Student: Which surface of the target does this minibinder cover?

Tutor: The target is the periplasmic substrate-binding protein of a phosphonate ABC transporter from Planctomycetia. The 80-residue binder lies across helices and loops near its C-terminal end and also meets its N-terminal segment. All structures and binding effects here are computed estimates, untested by experiment.

Student: Here is the target: MHRRLAVYCYWLALAGSSVGAFGSLAAQEAPLQTLSLIVMDPLAAPLSCPCVEGYAQRKYEVLADRLQDAMGCPVQLSFGESLRMALKKSDGKADLIIGKDSVVRADAAANGRTVTPIGALSDKQGSTTQHGLIVVNHADPAQSVNDLHGYSIVFGPAEADEKHAAVFSLLSKVGVSVPENPTISSACSDGACQVIDSGPQSKSAAVISSYAAPLLEGCGTVKKGDLRVVAKTDPVPFIAAFTTDSVSPDQRALLQNVLFDLVNDSEAMEALESLAGFLPMAEEASVEAAKRKKKE

And the starting binder, our first working design: MFFFKFIPDKDPKNNIVFLFRMSNQLYMGIQNDPDDKEDHEELLKEFKKLIDKLKDDLTPEQRKNFDSNYKLLKRRIDAL

A model of the two together, with the target as the first chain:
């Protein structure tokens, strides 16, 4: 009875201190000589457009410093918009990968890497999700997704679920046809500029990511009021952390404990533009992934 | 069996952060101390009570997220 109270009371009453001490004891496992951290987060300062002050300037160097302290080894930090490009900078090494959930999973498969999700990064509102936004010219007559019958819609690449699969699901629910060969844009502006340029009577729409909307306006790529959102997708996972097969189960648990403790570190929260740091992944997504494998 | 004492902050953001911290501490506790099932069950009950107590600080989406976190933690504790 007193032992149970002491364990959780110490964790809650002495938040950070007790957890840190237990983390040090767990580090008796064989440590990595160097931890390779790959960042593919579009909101990371090296990967983002610096157009909106106080936004999309995530400083992963602070996370690297915290990981170095907790893991007891150097951290090699590499940035890339794709895993292939980041691996060139890391000499082919990847232990921990942080980026858009669907993109990391797709790129890992394309590069012959198995990844295990260990946590999801919360934003300044505590959300770990994003959305695809279907946009039209502001003066376009469409008022909802049901009005998009016969529209030419610009999607994102297949690895960007919020601009691809999630949009197909949304359109399918209302009976709007998806072409066999959808038009794809990988541009920074997605299809937004094409929609503006086509005019309000062109029956044109595009999908943009919800996190990108304020950046497009802030950079002047899109003038405020040029576009109108007619629909958004269901929530799609945003930024997540993954370990590769180079990380043992014990090392993965230690890394996960470090990430989940970051909520206690106000400097790290500010640097990552996060309310609560890393949070647990949703288990229902794992069940659905297993069902997809079974169908194959 | 016994409770930590949570005194709500006047700033709702700090209460929301506290719920996330508690959820993470539960997750790590279940993973690191699997033999302490009764302690995890007791803290999970307190987590649920606090979600309900703090309902006015939560948006509908935030409440849905914490309810999902509760279900996740419960499944993991029940599997011990």
């Amino acid at each position: 009875m007193h032992r149970r109270l002491a364990v959780y009371c110490y964790w809650l009453a002495l938040a950070g201190s007790s957890v840190g001490a237990f983390g040090s004891l767990a580090a008796q496992e064989a440590p990595l000589q160097t931890l390779s951290l790959i960042v593919m987060d579009p909101l990371a300062a090296p990967l983002s457009c610096p157009c909106v002050e106080g936004y999309a300037q995530r400083k992963y160097e602070v996370l690297a410093d915290r990981l170095q302290d907790a893991m007891g080894c150097p951290v090699q930090l590499s940035f890339g918009e794709s895993l292939r490009m980041a691996l060139k900078k890391s000499d082919g090494k990847a232990d921990l990968i942080i980026g858009k959930d669907s993109v990391v999973r797709a790129d890992a498969a394309a590069n012959g890497r198995t990844v295990t999700p260990i946590g999801a990064l919360s934003d300044k509102q505590g959300s770990t999700t994003q959305h695809g936004l279907i946009v039209v010219n502001h003066a376009d007559p469409a008022q909802s997704v049901n009005d998009l019958h016969g529209y030419s819609i610009v999607f994102g690449p297949a690895e960007a679920d919020e601009k691809h699969a999630a949009v197909f699901s949304l359109l399918s629910k209302v009976g709007v046809s998806v072409p066999e060969n959808p038009t794809i844009s990988s541009a920074c502006s997605d299809g937004a500029c094409q929609v503006i340029d086509s005019g309000p009577q062109s029956k044109s729409a595009a999908v943009i990511s919800s996190y990108a909307a304020p950046l497009l306006e802030g950079c002047g790529t899109v003038k405020k009021g040029d576009l109108r959102v007619v629909a958004k997708t269901d929530p799609v996972p945003f930024i997540a952390a993954f370990t590769t097969d180079s990380v043992s189960p014990d090392q993965r648990a230690l890394l996960q404990n470090v990430l989940f403790d970051l909520v206690n570190d106000s400097e790290a929260m500010e640097a990552l533009e996060s309310l609560a740091g890393f949070l647990p992944m949703a288990e229902e997504a794992s069940v659905e992934a297993a069902k997809r494998k079974k169908k194959e | 069996m016994f409770f930590f004492k949570f005194i709500p902050d006047k700033d709702p953001k700090n209460n929301i952060v506290f719920l996330f911290r508690m959820s993470n501490q539960l997750y790590m506790g279940i993973q690191n101390d699997p033999d302490d099932k009764e302690d995890h069950e007791e803290l999970l009950k307190e987590f649920k009570k606090l979600i309900d107590k703090l309902k006015d600080d939560l948006t509908p989406e935030q409440r849905k997220n914490f309810d999902s976190n509760y279900k996740l933690l419960k499944r993991r504790i029940d599997a011990l």

What comes of replacing K to D at position 13, L to D at position 43 and R to Q at position 76?

Tutor: A large predicted loss of affinity. Binder D13 still touches target L275, but position 43 leaves target Y8, and position 76 loses its salt bridge to target E283. The binder shifts, shedding contacts with target V263 and N257.

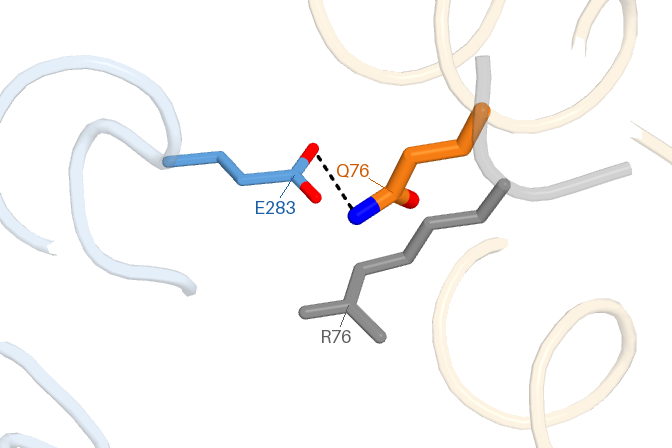
R to Q at position 76 near target E283, with the old side chain gray, the new orange and the target blue. Dashes in these pictures mark polar contacts in a single prediction; the text counts only contacts that most of the models share.

Student: And F to V at position 4, R to P at position 21 and M to L at position 28?

Tutor: Affinity is expected to fall sharply. Binder R21 originally meets target V263 and N264, and binder M28 meets target N257 and F260; now no reliable pose emerges. Proline plausibly disrupts helix 1, though its effect isn't isolated.

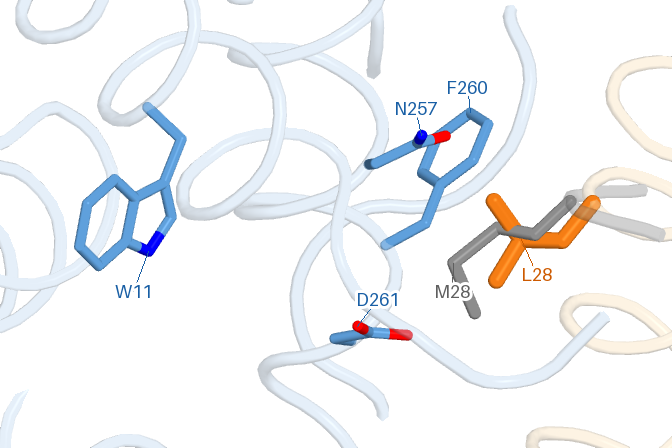
M to L at position 28, with target N257, F260 and D261.

Student: What about Q to H at position 31, D to L at position 33 and R to N at position 76?

Tutor: This design is expected to reduce affinity. Binder Q31's hydrogen bond to target Q256 disappears, as does binder R76's salt bridge to target E283. Either could matter.

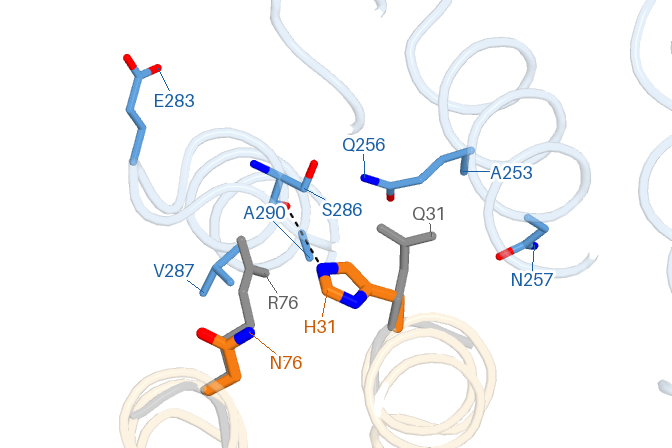
Q to H at position 31 and R to N at position 76, with target Q256 and E283.

Student: F to R at position 4, N to E at position 24 and D to S at position 36?

Tutor: The predicted loss is large, with no dependable placement. Of these binder residues, only N24 has steady contacts beforehand, hydrogen-bonding to the backbone of target F260 and F278. Glutamate is longer and lacks the amide's hydrogen-bond donor, so it probably cannot substitute.

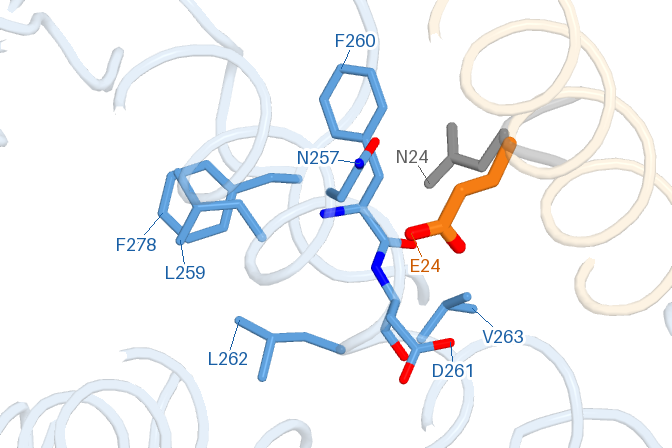
N to E at position 24, overlaid on the earlier pose, with target F260 and F278.

Student: How do R to K at position 21, D to R at position 36 and N to V at position 65 fare?

Tutor: They are expected to enhance affinity, and all enter the working design. In a shifted pose, binder K21 rests against target V263 and N264 without arginine's hydrogen bond. Binder R36 grazes target L14, and position 65 still has no steady partner. These contacts don't clearly explain the gain.

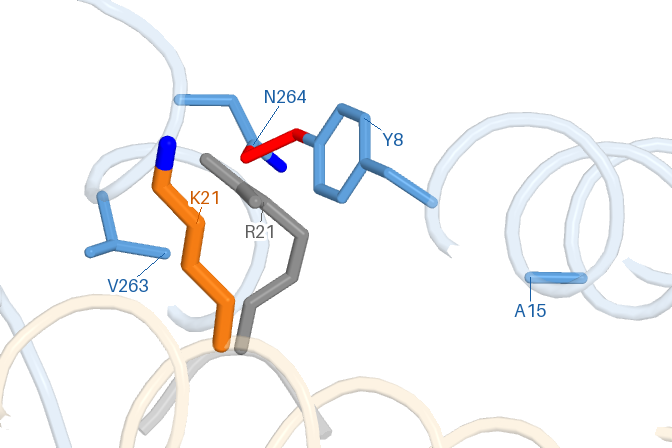
R to K at position 21, with target V263 and N264.

Student: F to L at position 20, M to V at position 22 and Q to A at position 62?

Tutor: A large predicted loss, and the pose becomes uncertain. In the working design, binder F20 sits against target G126, A276 and L279, while positions 22 and 62 touch target W11 and, faintly, Q125. Leucine may fill the ring's space poorly.

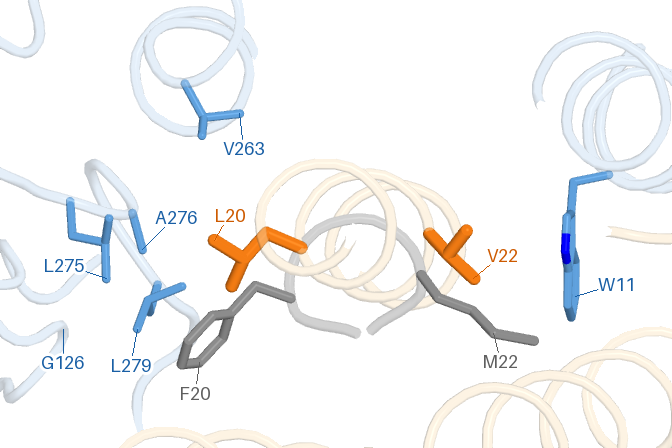
F to L at position 20 and M to V at position 22, with target W11, G126, A276 and L279.

Student: Then F to K at position 3, Q to A at position 25 and L to D at position 43?

Tutor: Predicted affinity is essentially unchanged, so the working design stays. Packing against target Y10 and W11 vanishes, suggesting that these N-terminal contacts contribute little.

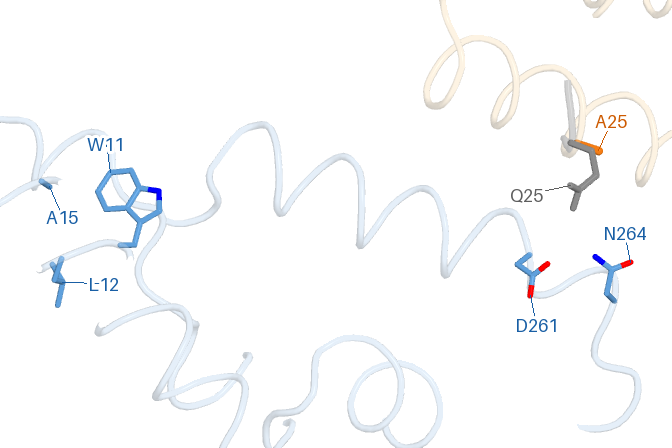
Q to A at position 25, with target W11.

Student: What follows from Q to E at position 62, S to P at position 68 and R to V at position 75?

Tutor: They are expected to reduce affinity greatly, leaving no trustworthy pose. Valine cannot keep binder R75's salt bridge to target E283. Binder S68 has no steady contact, but proline there may distort helix 3.

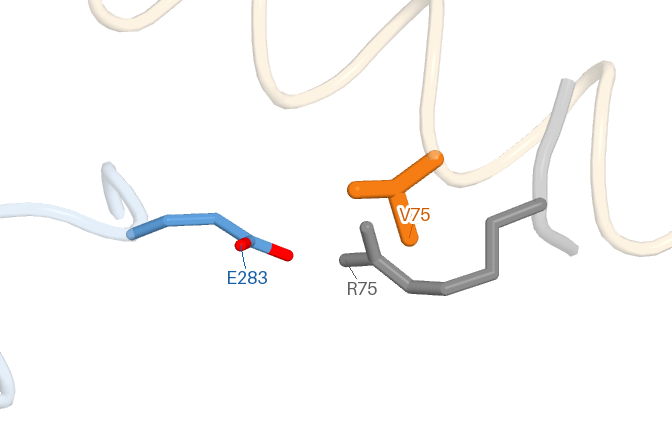
R to V at position 75, overlaid on the earlier pose, with target E283.

Student: N to Y at position 14, F to M at position 20 and N to L at position 24?

Tutor: Another large predicted loss, without a reliable arrangement. Binder N14 only brushes target R4, so the likelier causes are losing the ring at position 20 and the amide at 24. Leucine is about asparagine's size, but its side chain cannot hydrogen-bond.

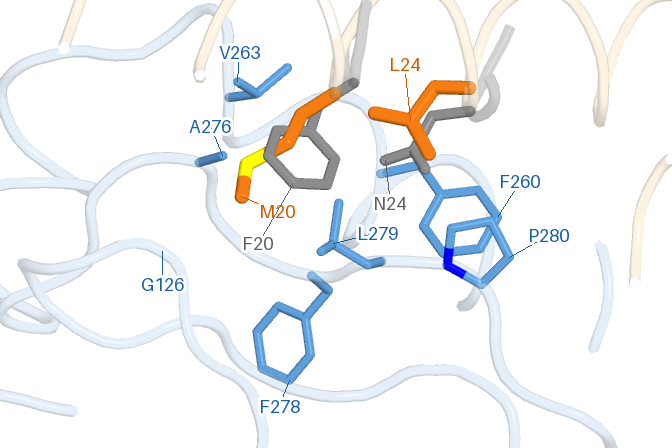
N to L at position 24 and F to M at position 20, with target F260, F278 and L279.

Student: And I to T at position 7, Y to F at position 27 and M to E at position 28?

Tutor: Affinity is expected to drop. Binder position 7 loses target R3, while binder F27 keeps tyrosine's packing against target F260 and P280. Binder E28 retains target F260 but loses N257 and lies near D261, whose negative charge probably repels it.

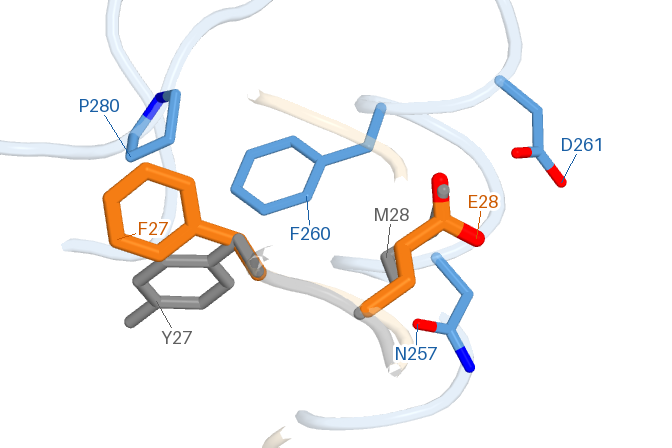
M to E at position 28 and Y to F at position 27, with target F260, D261 and P280 and the old binder overlaid on the new pose.

Student: F to L at position 3, D to G at position 9 and L to W at position 72?

Tutor: That brings a large predicted loss. The binder's loop gives up packing with target Y10 and a salt bridge to target R4. Binder position 72 trades light contact with target P280 and M281 for a hydrogen bond to E283. Tryptophan's bulk may contribute to the accompanying shift in pose.

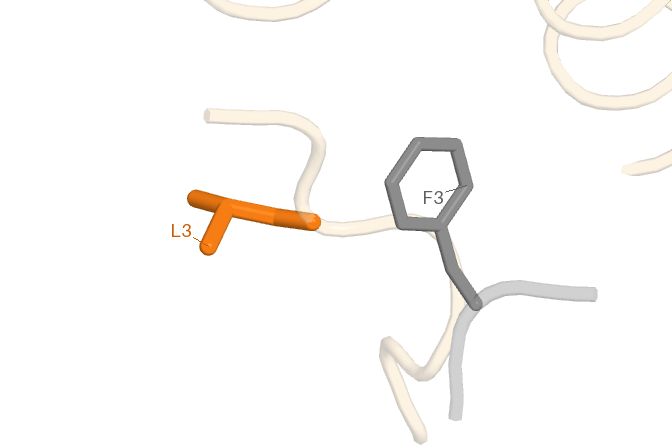
F to L at position 3, with the old binder overlaid on the new pose.

Student: What about Q to M at position 31, D to I at position 57 and N to Q at position 69?

Tutor: A predicted gain makes this the working design. Binder M31 exchanges a hydrogen bond for packing against target A253 and Q256. Binder Q69 gains a hydrogen bond to target P280's backbone, perhaps through its extra reach. As the pose adjusts, binder Q62 bonds to target Q125's backbone. Position 57 has no steady contact either way.

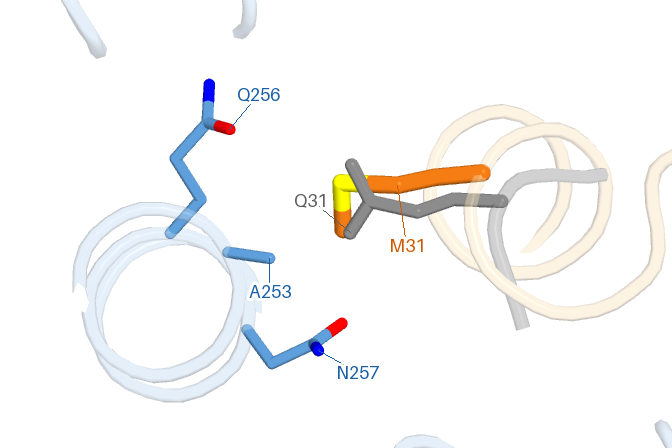
Q to M at position 31, with target A253 and Q256.

Student: S to N at position 23, K to A at position 45 and S to Q at position 68?

Tutor: These replacements are expected to enhance affinity and are carried forward. Binder N23 now skims target P280; the other two remain without steady partners. With a shift in pose, binder F20 gains target L275, while binder F3 and M31 lose target W11 and A253, respectively. The contacts leave the cause unclear.

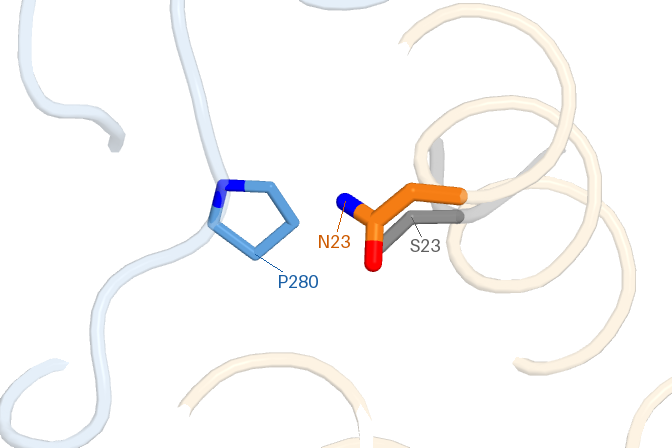
S to N at position 23, with target P280.

Student: F to Y at position 20, N to F at position 24 and Q to M at position 69?

Tutor: Predicted affinity falls steeply, and the binder cannot be placed reliably. The new side chains at 24 and 69 cannot hydrogen-bond to the target backbone, and tyrosine's hydroxyl may crowd binder F20's site.

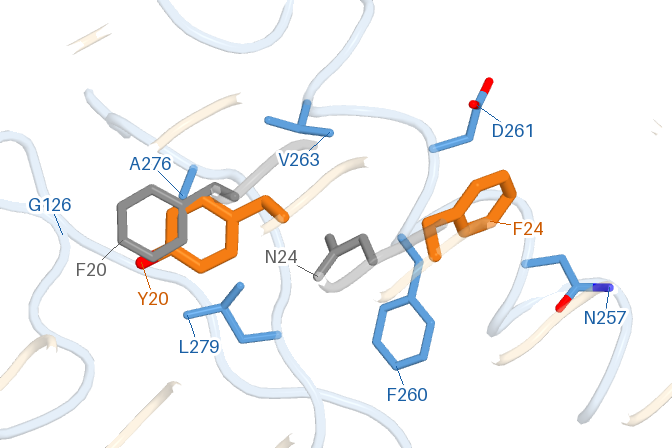
N to F at position 24 and F to Y at position 20, with target F260, A276 and L279.

Student: How about K to P at position 21, N to S at position 24 and L to V at position 72?

Tutor: A large loss is predicted, with no convincing pose. Proline may bend helix 1 beside target V263 and N264, serine is probably too short for asparagine's bonds, and valine may fall short of target P280 and M281.

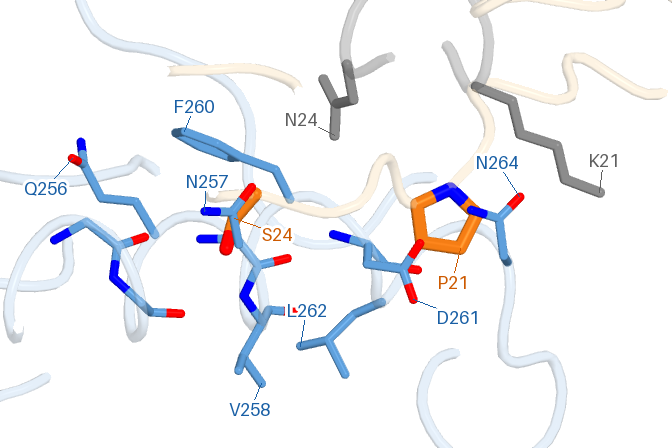
N to S at position 24 and K to P at position 21, overlaid on the earlier pose, with target F260 and N264.

Student: N to V at position 24, M to Y at position 28 and Q to V at position 69?

Tutor: This is expected to reduce affinity severely, and the placement is unresolved. Two amides that bond to the target backbone are gone, and tyrosine may fit less well than flexible methionine against target N257, F260 and D261.

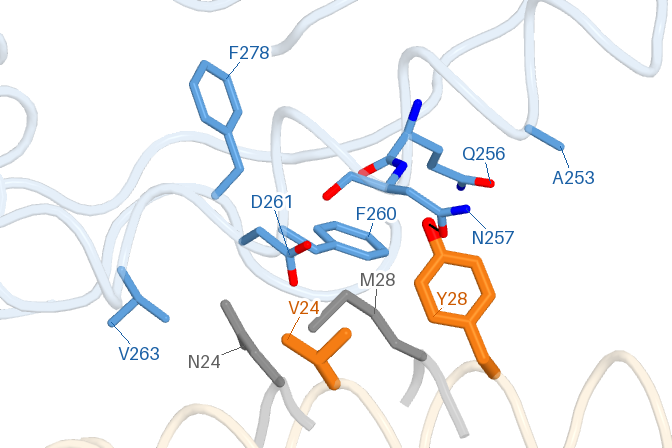
N to V at position 24 and M to Y at position 28, with target N257, F260 and F278.

Student: Which design is best overall?

Tutor: The working design carrying K21, N23, M31, R36, A45, I57, V65, Q68 and Q69, a large predicted gain over the start: MFFFKFIPDKDPKNNIVFLFKMNNQLYMGIMNDPDRKEDHEELLAEFKKLIDKLKDILTPEQRKVFDQQYKLLKRRIDAL

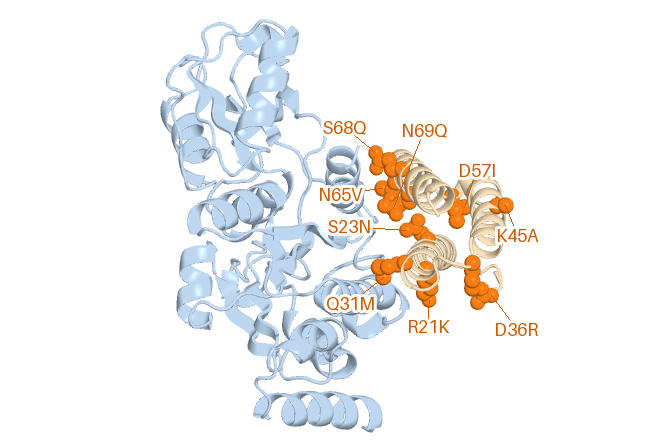
The final complex, target pale blue and binder pale orange, with side chains that differ from the start as orange spheres.

Student: So what does this target want from a binder?

Tutor: The predictions favor a helix with asparagine at 24 bonding to the backbone of target F260 and F278. Around it sit phenylalanine at 20 against target L275, A276 and L279, an aromatic ring at 27 and methionine at 28 against target F260, and lysine at 21 and methionine at 31 for further packing. From helix 3, they favor glutamines at 62 and 69 reaching the target backbone, and leucine at 72 against target P280 and M281.

They disfavor helical prolines, negative charge near target D261, and replacing binder F20 or N24, which always accompanies a large predicted loss. Because replacements come in groups, each single-position preference remains an inference.